A minibinder for a uracil-DNA glycosylase-like protein

The binder covered a surface made mostly of loops on its target, a uracil-DNA glycosylase-like domain-containing protein from Pseudomonadota. Glycine, alanine, proline and serine supplied much of this patch, with histidines and several basic side chains among them. All structures and binding effects described here were predicted by computation, and none was measured in a laboratory.

Target sequence: MVHIYSFNPVSNADARILILGSMPGKKSLEQNQYYAHPSNVFWKLMGELINAHPHLPYAQRLEILKTSGIALWDVLAACERGESSLDSNIKEEAANNFAEFFAQHPHITQVFFNGSKAEQCFKKFVVDKQTLPSLELHRLPSTSPAHAGMRYADKLKAWRAALIP

Starting binder sequence: MNDFLANQEFDDDEDFDEDEYLLFQFIALLVQYNDDEDQLSPAGKRRRYRANYRISLAFLRYLIRKGASRRAIRRIARFIRKFYRYYLQ

In silico complex, binder last:
């Protein structure tokens, strides 16, 4: 049984937008960085949209996100990966405290889910289970390489429309 | 066809093996192969859908022959079943 924990949010109190994944993947956990896998197009998109280019140092990319009014986090705070019991197939998933987060970020009015898993987790574990402000919730095409059937140009179009209104 | 392909969302395990990345490259090639679908007659579209199916079965057979991971084989098999139901049944 391996417990994994999501990262702290990347944010300023002035953030207007929150981008949510479901949980960090293996490469991201190994490098302690959001979206670290080289085949994930998240940072390629951020490079094109807000100049947080993938070749910049990670800390610099985070500062560009924050100064652009964008907060970054994941829905799940903790989960168990790759283990089960013969007597039961126990998985423990716990969402982050979004009520507290939105109280500390009163200017966030829009949440964009990076893929359908993040949206599903948020609806399952957070909506109607935490007291939330009025928010617009939107799903964006996943930046994961597994979303191979959508051309990069189409992903860019959707992400641009969301982040550069 | 490209709407169908764009709506294929594999499970969210960011740690994919080499065979799964090969599958993702295959899906991207199908997108390219079908770029001219809108220019095809109804009969031409039916022939193209059958070709997509045959090519996908050939890729599945290739993965099986090379001893690809069970995850990759399940993903392509599920894709092929969905494709068949949507276009050929």
């Amino acid at each position: 049984m391996v417990h994994i924990y999501s990262f702290n949010p990347v944010s300023n109190a002035d953030a207007r937008i929150l981008i949510l994944g479901s949980m960090p993947g293996k490469k991201s956990l190994e490098q302690n960085q959001y979206y670290a896998h080289p085949s994930n197009v998240f940072w390629k998109l951020m490079g094109e949209l807000i100049n947080a280019h993938p070749h910049l140092p990670y800390a610099q990319r985070l500062e560009i996100l924050k100064t652009s009014g964008i907060a970054l986090w994941d829905v799940l705070a903790a989960c168990e990966r790759g283990e089960s019991s013969l007597d039961s197939n126990i998985k423990e998933e716990a969402a982050n405290n979004f009520a507290e987060f939105f109280a500390q970020h009163p200017h966030i009015t829009q949440v964009f889910f990076n893929g359908s898993k993040a949206e599903q987790c948020f609806k399952k574990f957070v909506v109607d289970k935490q007291t939330l402000p009025s928010l617009e919730l939107h799903r964006l095409p996943s930046t994961s390489p597994a979303h191979a059937g959508m051309r990069y140009a189409d992903k860019l179009k959707a992400w641009r429309a969301a982040l550069i209104p | 066809m490209n709407d169908f392909l764009a709506n294929q969302e594999f499970d969210d395990d960011e740690d994919f093996d080499e065979d799964e990345y090969l599958l993702f490259q295959f899906i991207a090639l199908l997108v390219q192969y079908n770029d001219d679908e809108d220019q095809l007659s109804p009969a031409g579209k039916r022939r193209r859908y059958r070709a997509n199916y045959r090519i996908s079965l050939a890729f599945l057979r290739y993965l099986i022959r090379k001893g690809a991971s069970r995850r990759a084989i399940r993903r392509i098999a599920r894709f092929i079943r969905k494709f068949y139901r949507y276009y050929l049944q």

At the start, the binder's first helix lay against target Gly149 and Met150. The loop after it reached target Gly25, Lys26, Ser116, Lys117 and Ala146, and the second helix covered target His37 and much of the stretch from Pro145 to Arg151. Each mutant was made from the best design so far and compared with it, and only improvements were carried forward.

E14D with F16Y was predicted to be neutral for binding. Binder Glu14 had rested on target Gly25, and the shorter aspartate added hydrogen bonds to the backbone of target Lys26 and Lys27. Binder Tyr16 met target Ala146 as the phenylalanine had. The added contacts brought no evident benefit.

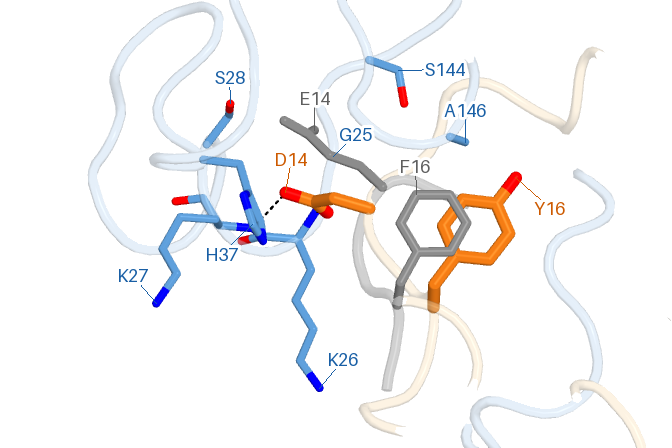
E14D and F16Y near target Gly25, Lys26, Lys27 and Ala146, with old side chains gray, new ones orange and target residues blue. Each close-up shows one of several predicted models, with close polar atoms joined by dashes; the description keeps to bonds found in a majority of the models.

Y21L with F24V made predicted binding weaker. Binder Tyr21 had hydrogen-bonded to target His37 and leaned on Pro145, while binder Phe24 covered target Pro145 and Ala146. The mutant could not be placed reliably, but smaller aliphatic groups may be poor substitutes for flat rings against a proline.

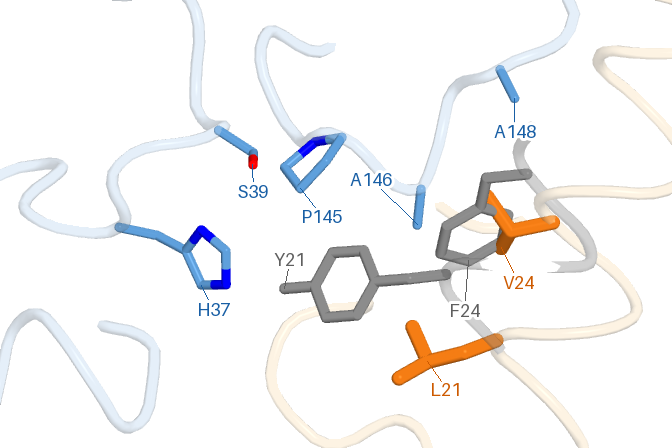
Y21L and F24V beside target His37, Pro145 and Ala146.

The binder was altered by N2E and F24I, and its modelled grip loosened. Binder Asn2 had only grazed target Gly149 and Arg151, so I suspected the loss of the better-packed ring at position 24. The pose was uncertain, however, and neither replacement was tested alone.

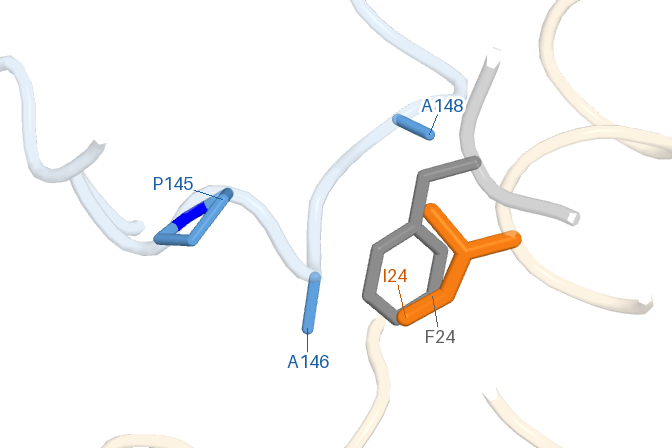
F24I beside target Pro145, Ala146 and Ala148.

With A6L and V31Y, affinity was expected to decrease. Binder Ala6 had touched target Met150 and shared a backbone hydrogen bond with Gly149, and binder Val31 had sat against target Gly149 and Arg151. Larger side chains may have crowded this close approach, though there was no dependable pose to inspect.

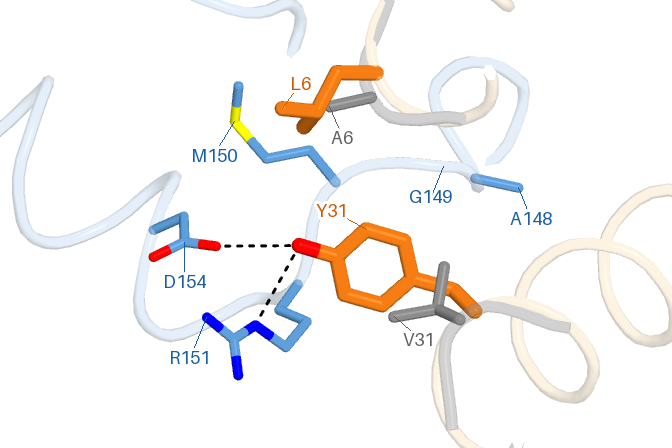
A6L and V31Y around target Gly149, Met150 and Arg151.

A6P with E14D came out neutral for computed binding. Proline has no amide hydrogen to donate, and binder position 6 lost its hold on target Gly149 and Met150. The binder shifted, its Asp14 found no lasting partner, and its Glu9 left target Ser116. The contacts did not explain why these losses were tolerated.

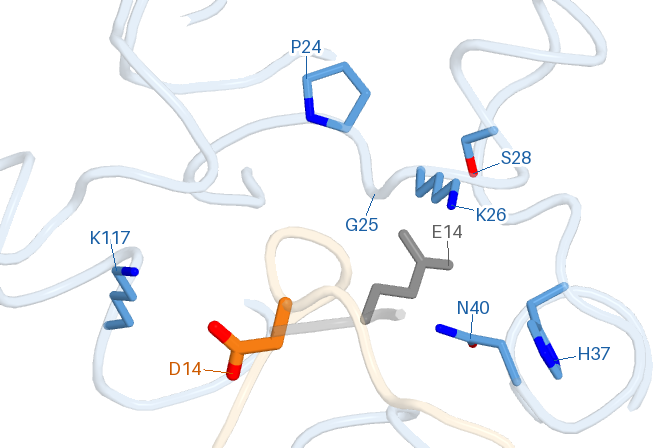
E14D near target Pro24, Gly25 and Lys26.

E9A with E14L left predicted binding about the same. Alanine could not keep the hydrogen bond to target Ser116, while the leucine traded target Gly25 for Met23 and Arg81. In the shifted pose, binder Ala6 left target Gly149 and Met150, but binder Asp15 bonded to the backbone of target Lys26. Gains and losses perhaps cancelled.

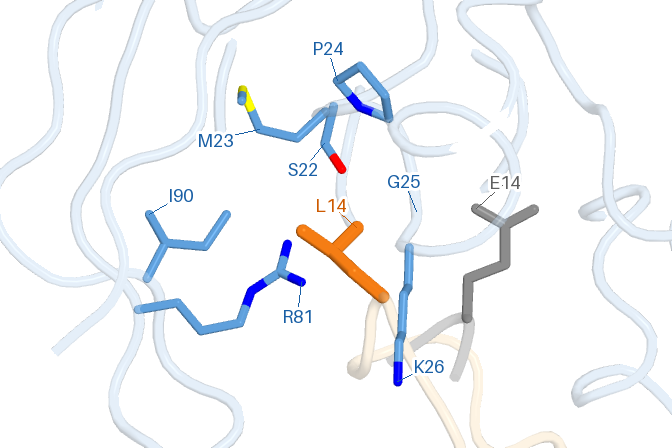
E14L among target Met23, Gly25 and Arg81.

The binder received D15E and F24L, which loosened its predicted grip. Its Asp15 had lain against target Lys26, and glutamate preserved the charge, whereas leucine removed the aromatic face over target Pro145 and Ala146. No trustworthy pose emerged, but hydrophobicity alone seemed insufficient at position 24.

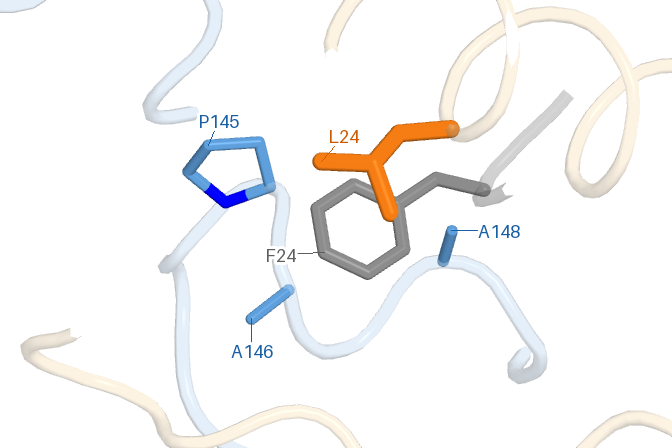
F24L next to target Pro145, Ala146 and Ala148.

Given D15E and F24I, affinity was expected to fall. Again the new contacts could not be assigned. Every mutant lacking binder Phe24 had fared worse, suggesting that its ring suited target Pro145 and Ala146, although a second replacement was always present.

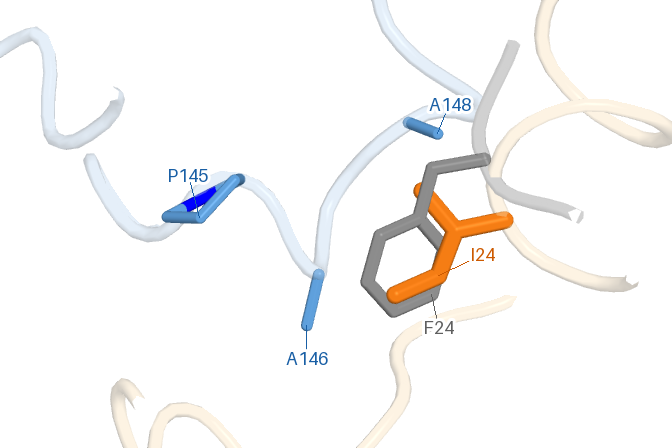
F24I with target Pro145, Ala146 and Ala148.

F10L with D15N was favorable for predicted binding. Binder Leu10 only brushed target Ala146, where phenylalanine had packed, and the now uncharged position 15 moved from target Lys26 to Arg81. Nearby, binder Phe16 moved from target Ala146 to His37, binder Tyr21 switched its hydrogen bond from target His37 to Ser39, and the backbone of binder Asp13 bonded to target Ser144. This reseating plausibly produced the gain, and the mutant became the best design so far.

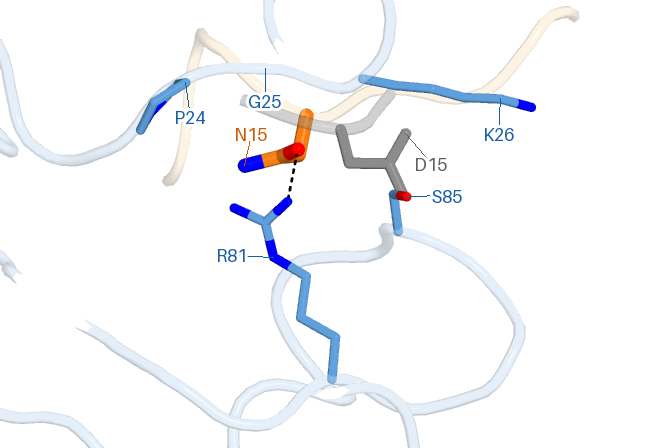
D15N near target Lys26 and Arg81, with the old binder laid onto the new pose.

L10F with F16Y made modelled binding weaker. Both rings settled on target Ala146, whereas binder Phe16 had lain on target His37 and Pro145. The new hydrogen bonds to target Ser144 and Ser39 disappeared, as did the contact of binder Leu5 with target Gly149. The loop appeared to have slipped back toward its earlier arrangement.

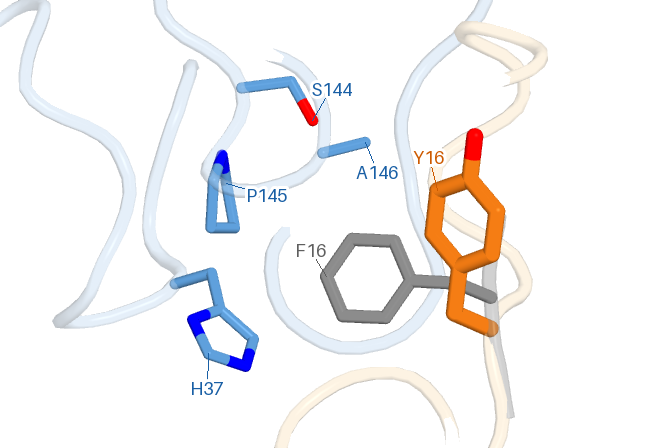
F16Y beside target His37, Pro145 and Ala146.

The binder was changed by F16Y and I27T, and its computed grip loosened greatly. The tyrosine again sat on target Ala146 instead of His37 and Pro145, perhaps because its hydroxyl fitted poorly there. The threonine still reached target Ala148 but offered less nonpolar surface. The pose shifted, and the binder's first helix lost its contacts with target Gly149 and Met150.

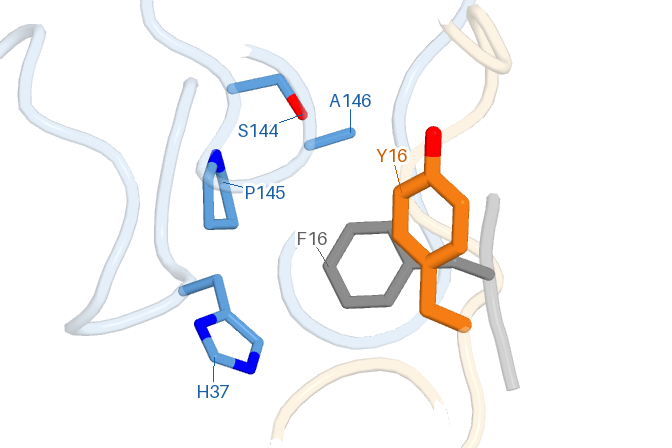
F16Y with target His37, Ser144, Pro145 and Ala146.

With E14G and E20D, affinity was predicted to drop. Binder position 14 touched the target only lightly before and after, and position 20 had no steady partner in either form. Yet the binder moved, its Asn15 leaving target Arg81 and its Phe16 leaving target His37. Glycine may have made the loop too flexible, and new hydrogen bonds elsewhere apparently did not compensate.

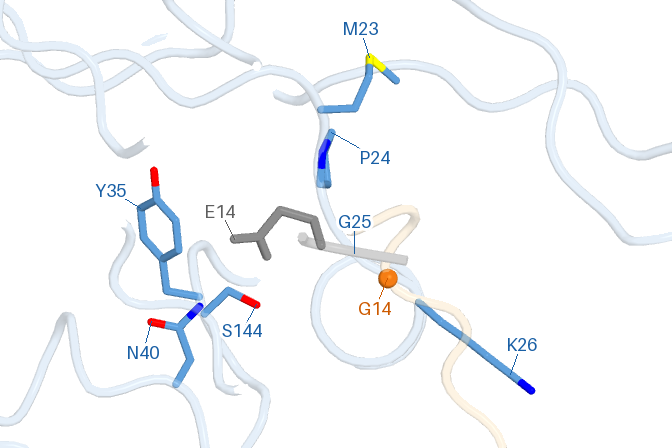
E14G near target Met23, Gly25 and Lys26.

Q8F with L10F was strongly favorable for predicted binding. Binder Gln8 had made no steady contact, and the new Phe8 merely grazed target His147, while binder Phe10 skimmed target Ala146 as the leucine had. The backbone of binder Ala6 gained a hydrogen bond to target His147. The rings may have steadied the end of the first helix, though such light contacts hardly explained so large a gain. This became the best design so far.

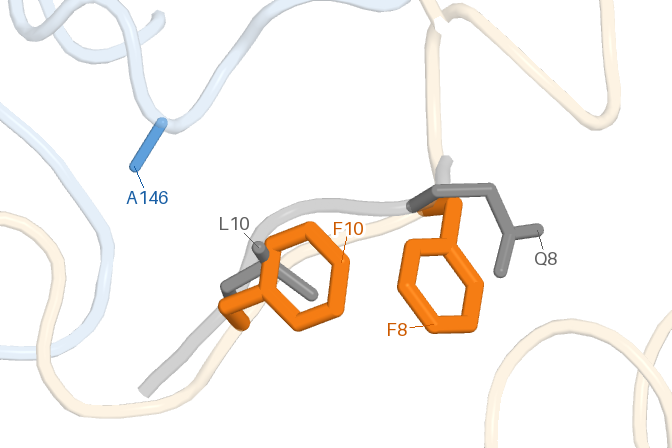
Q8F and L10F with target Ala146.

D12H with F16E made computed binding much weaker. Binder Asp12 had scarcely reached target Ile90, whereas the histidine lay across target Ser144, Pro145 and Ala146. The glutamate gave up the ring's packing on target His37 and Pro145, and in the shifted pose binder Asp13 lost its bonds to target Ser142 and Ser144. A carboxylate was probably a poor match for a site that had held a nonpolar ring.

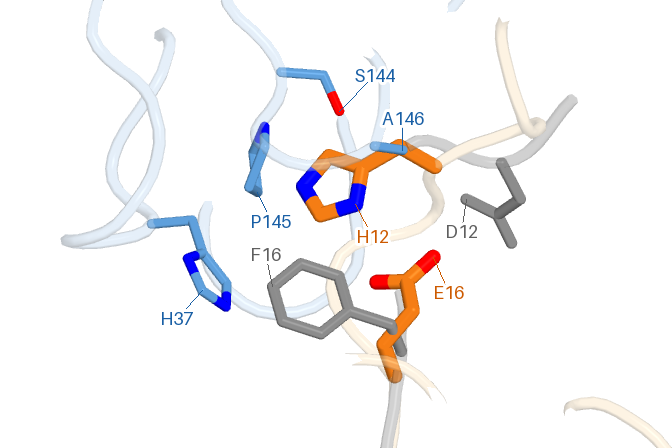
D12H and F16E near target His37, Ser144 and Pro145, with the old binder laid onto the new pose.

The binder took on L5H and E9S, and its predicted hold became far looser. The histidine sat on target Met150 instead of Gly149, and the serine, probably too short, lost the hydrogen bond to target Ser116. Binder Ala6 also lost its backbone bonds to target His147 and Gly149, suggesting an unseated first helix.

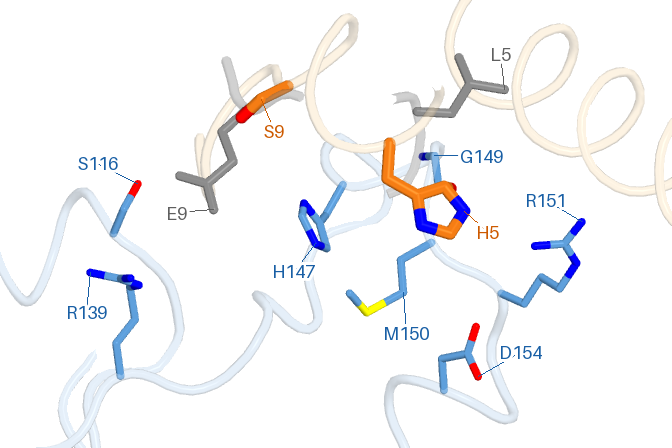
L5H and E9S around target Ser116, Gly149 and Met150.

With A28F and R71K, affinity was expected to decrease sharply. Despite its bulk, binder Phe28 only brushed target Ala148, as alanine had, along with Arg151. Binder Lys71 kept the charge of arginine but lost its contact with target Ser85. The binder shifted and its Asp13 parted from target Ser142 and Ser144. Either the added bulk or the missing guanidinium could have been responsible.

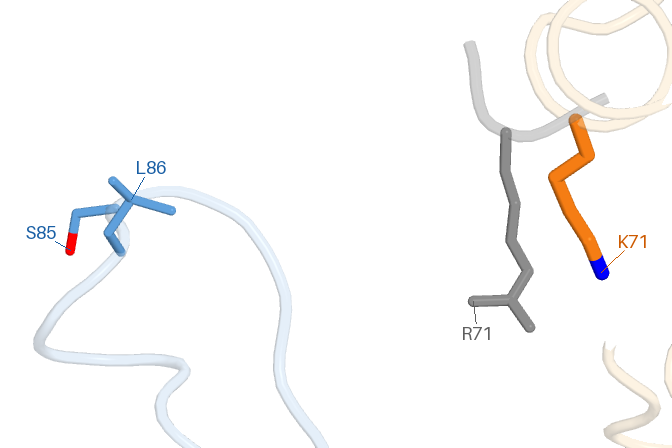
R71K beside target Ser85 and Leu86.

E14Y with Y21E was strongly unfavorable for modelled binding. Binder Tyr14 exchanged glancing contacts for packing against target Gly25 and Arg81, possibly displacing binder Asn15, which left that arginine. Binder Glu21 hydrogen-bonded to target His37 but lacked the ring that had covered target His37, Ser39 and Pro145. A polar bond seemed poor compensation for that packing.

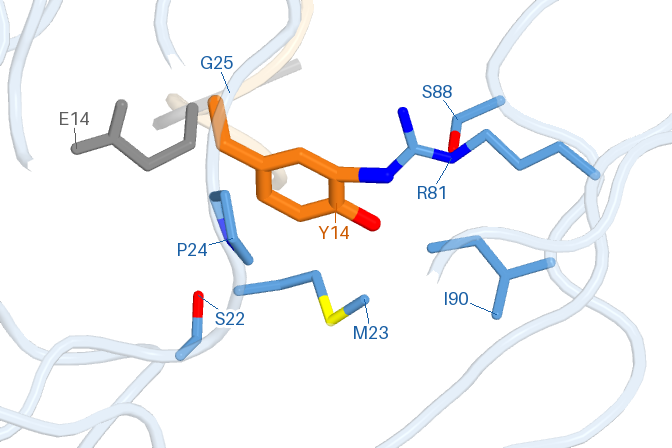
E14Y among target Met23, Gly25 and Arg81.

The best design overall was the one produced by Q8F and L10F. Because position 10 had returned to phenylalanine, it differed from the start only by Q8F and D15N, yet it was predicted to bind far better, with a confidently modelled interface.

Final binder sequence: MNDFLANFEFDDDENFDEDEYLLFQFIALLVQYNDDEDQLSPAGKRRRYRANYRISLAFLRYLIRKGASRRAIRRIARFIRKFYRYYLQ

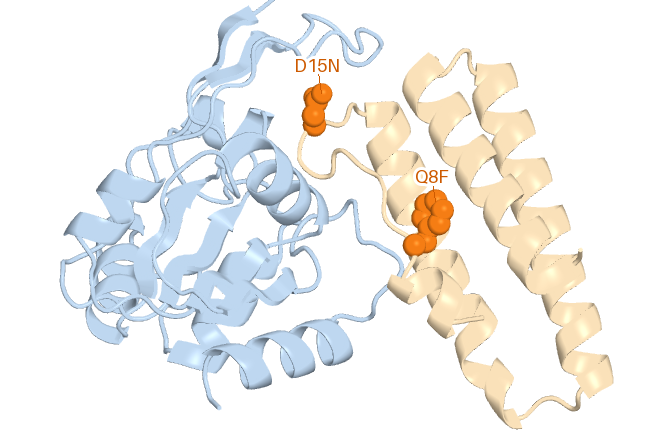
The whole final complex, with the target pale blue, the binder pale orange and side chains that differ from the start as orange spheres.

Taken together, the predictions favored aromatic rings around target Pro145: binder Phe16 and Tyr21 on the side toward target His37, and binder Phe24 toward target Ala146. Along target His147 to Arg151 they favored aliphatic binder residues, namely Leu5, Ile27, Val31 and a small Ala6 whose backbone could form hydrogen bonds, with binder Asp35 making a salt bridge to target Arg151. Polar residues held the remainder, binder Glu9 meeting target Ser116, Asp13 meeting target Ser142 and Ser144, a neutral Asn15 meeting target Arg81, and Asp17 and Arg71 meeting target Ser85. Phenylalanines at binder positions 8 and 10 were favored together despite little direct contact.

Since replacements came in pairs, the warnings about individual binder positions remained inferences. The predictions argued against removing the rings at 16, 21 or 24, enlarging 28 or 31, putting polar groups at 5 or 27, and swapping Arg71 for lysine. Once the loop had reseated, they also disfavored tyrosine at 16 and either glycine or tyrosine at 14.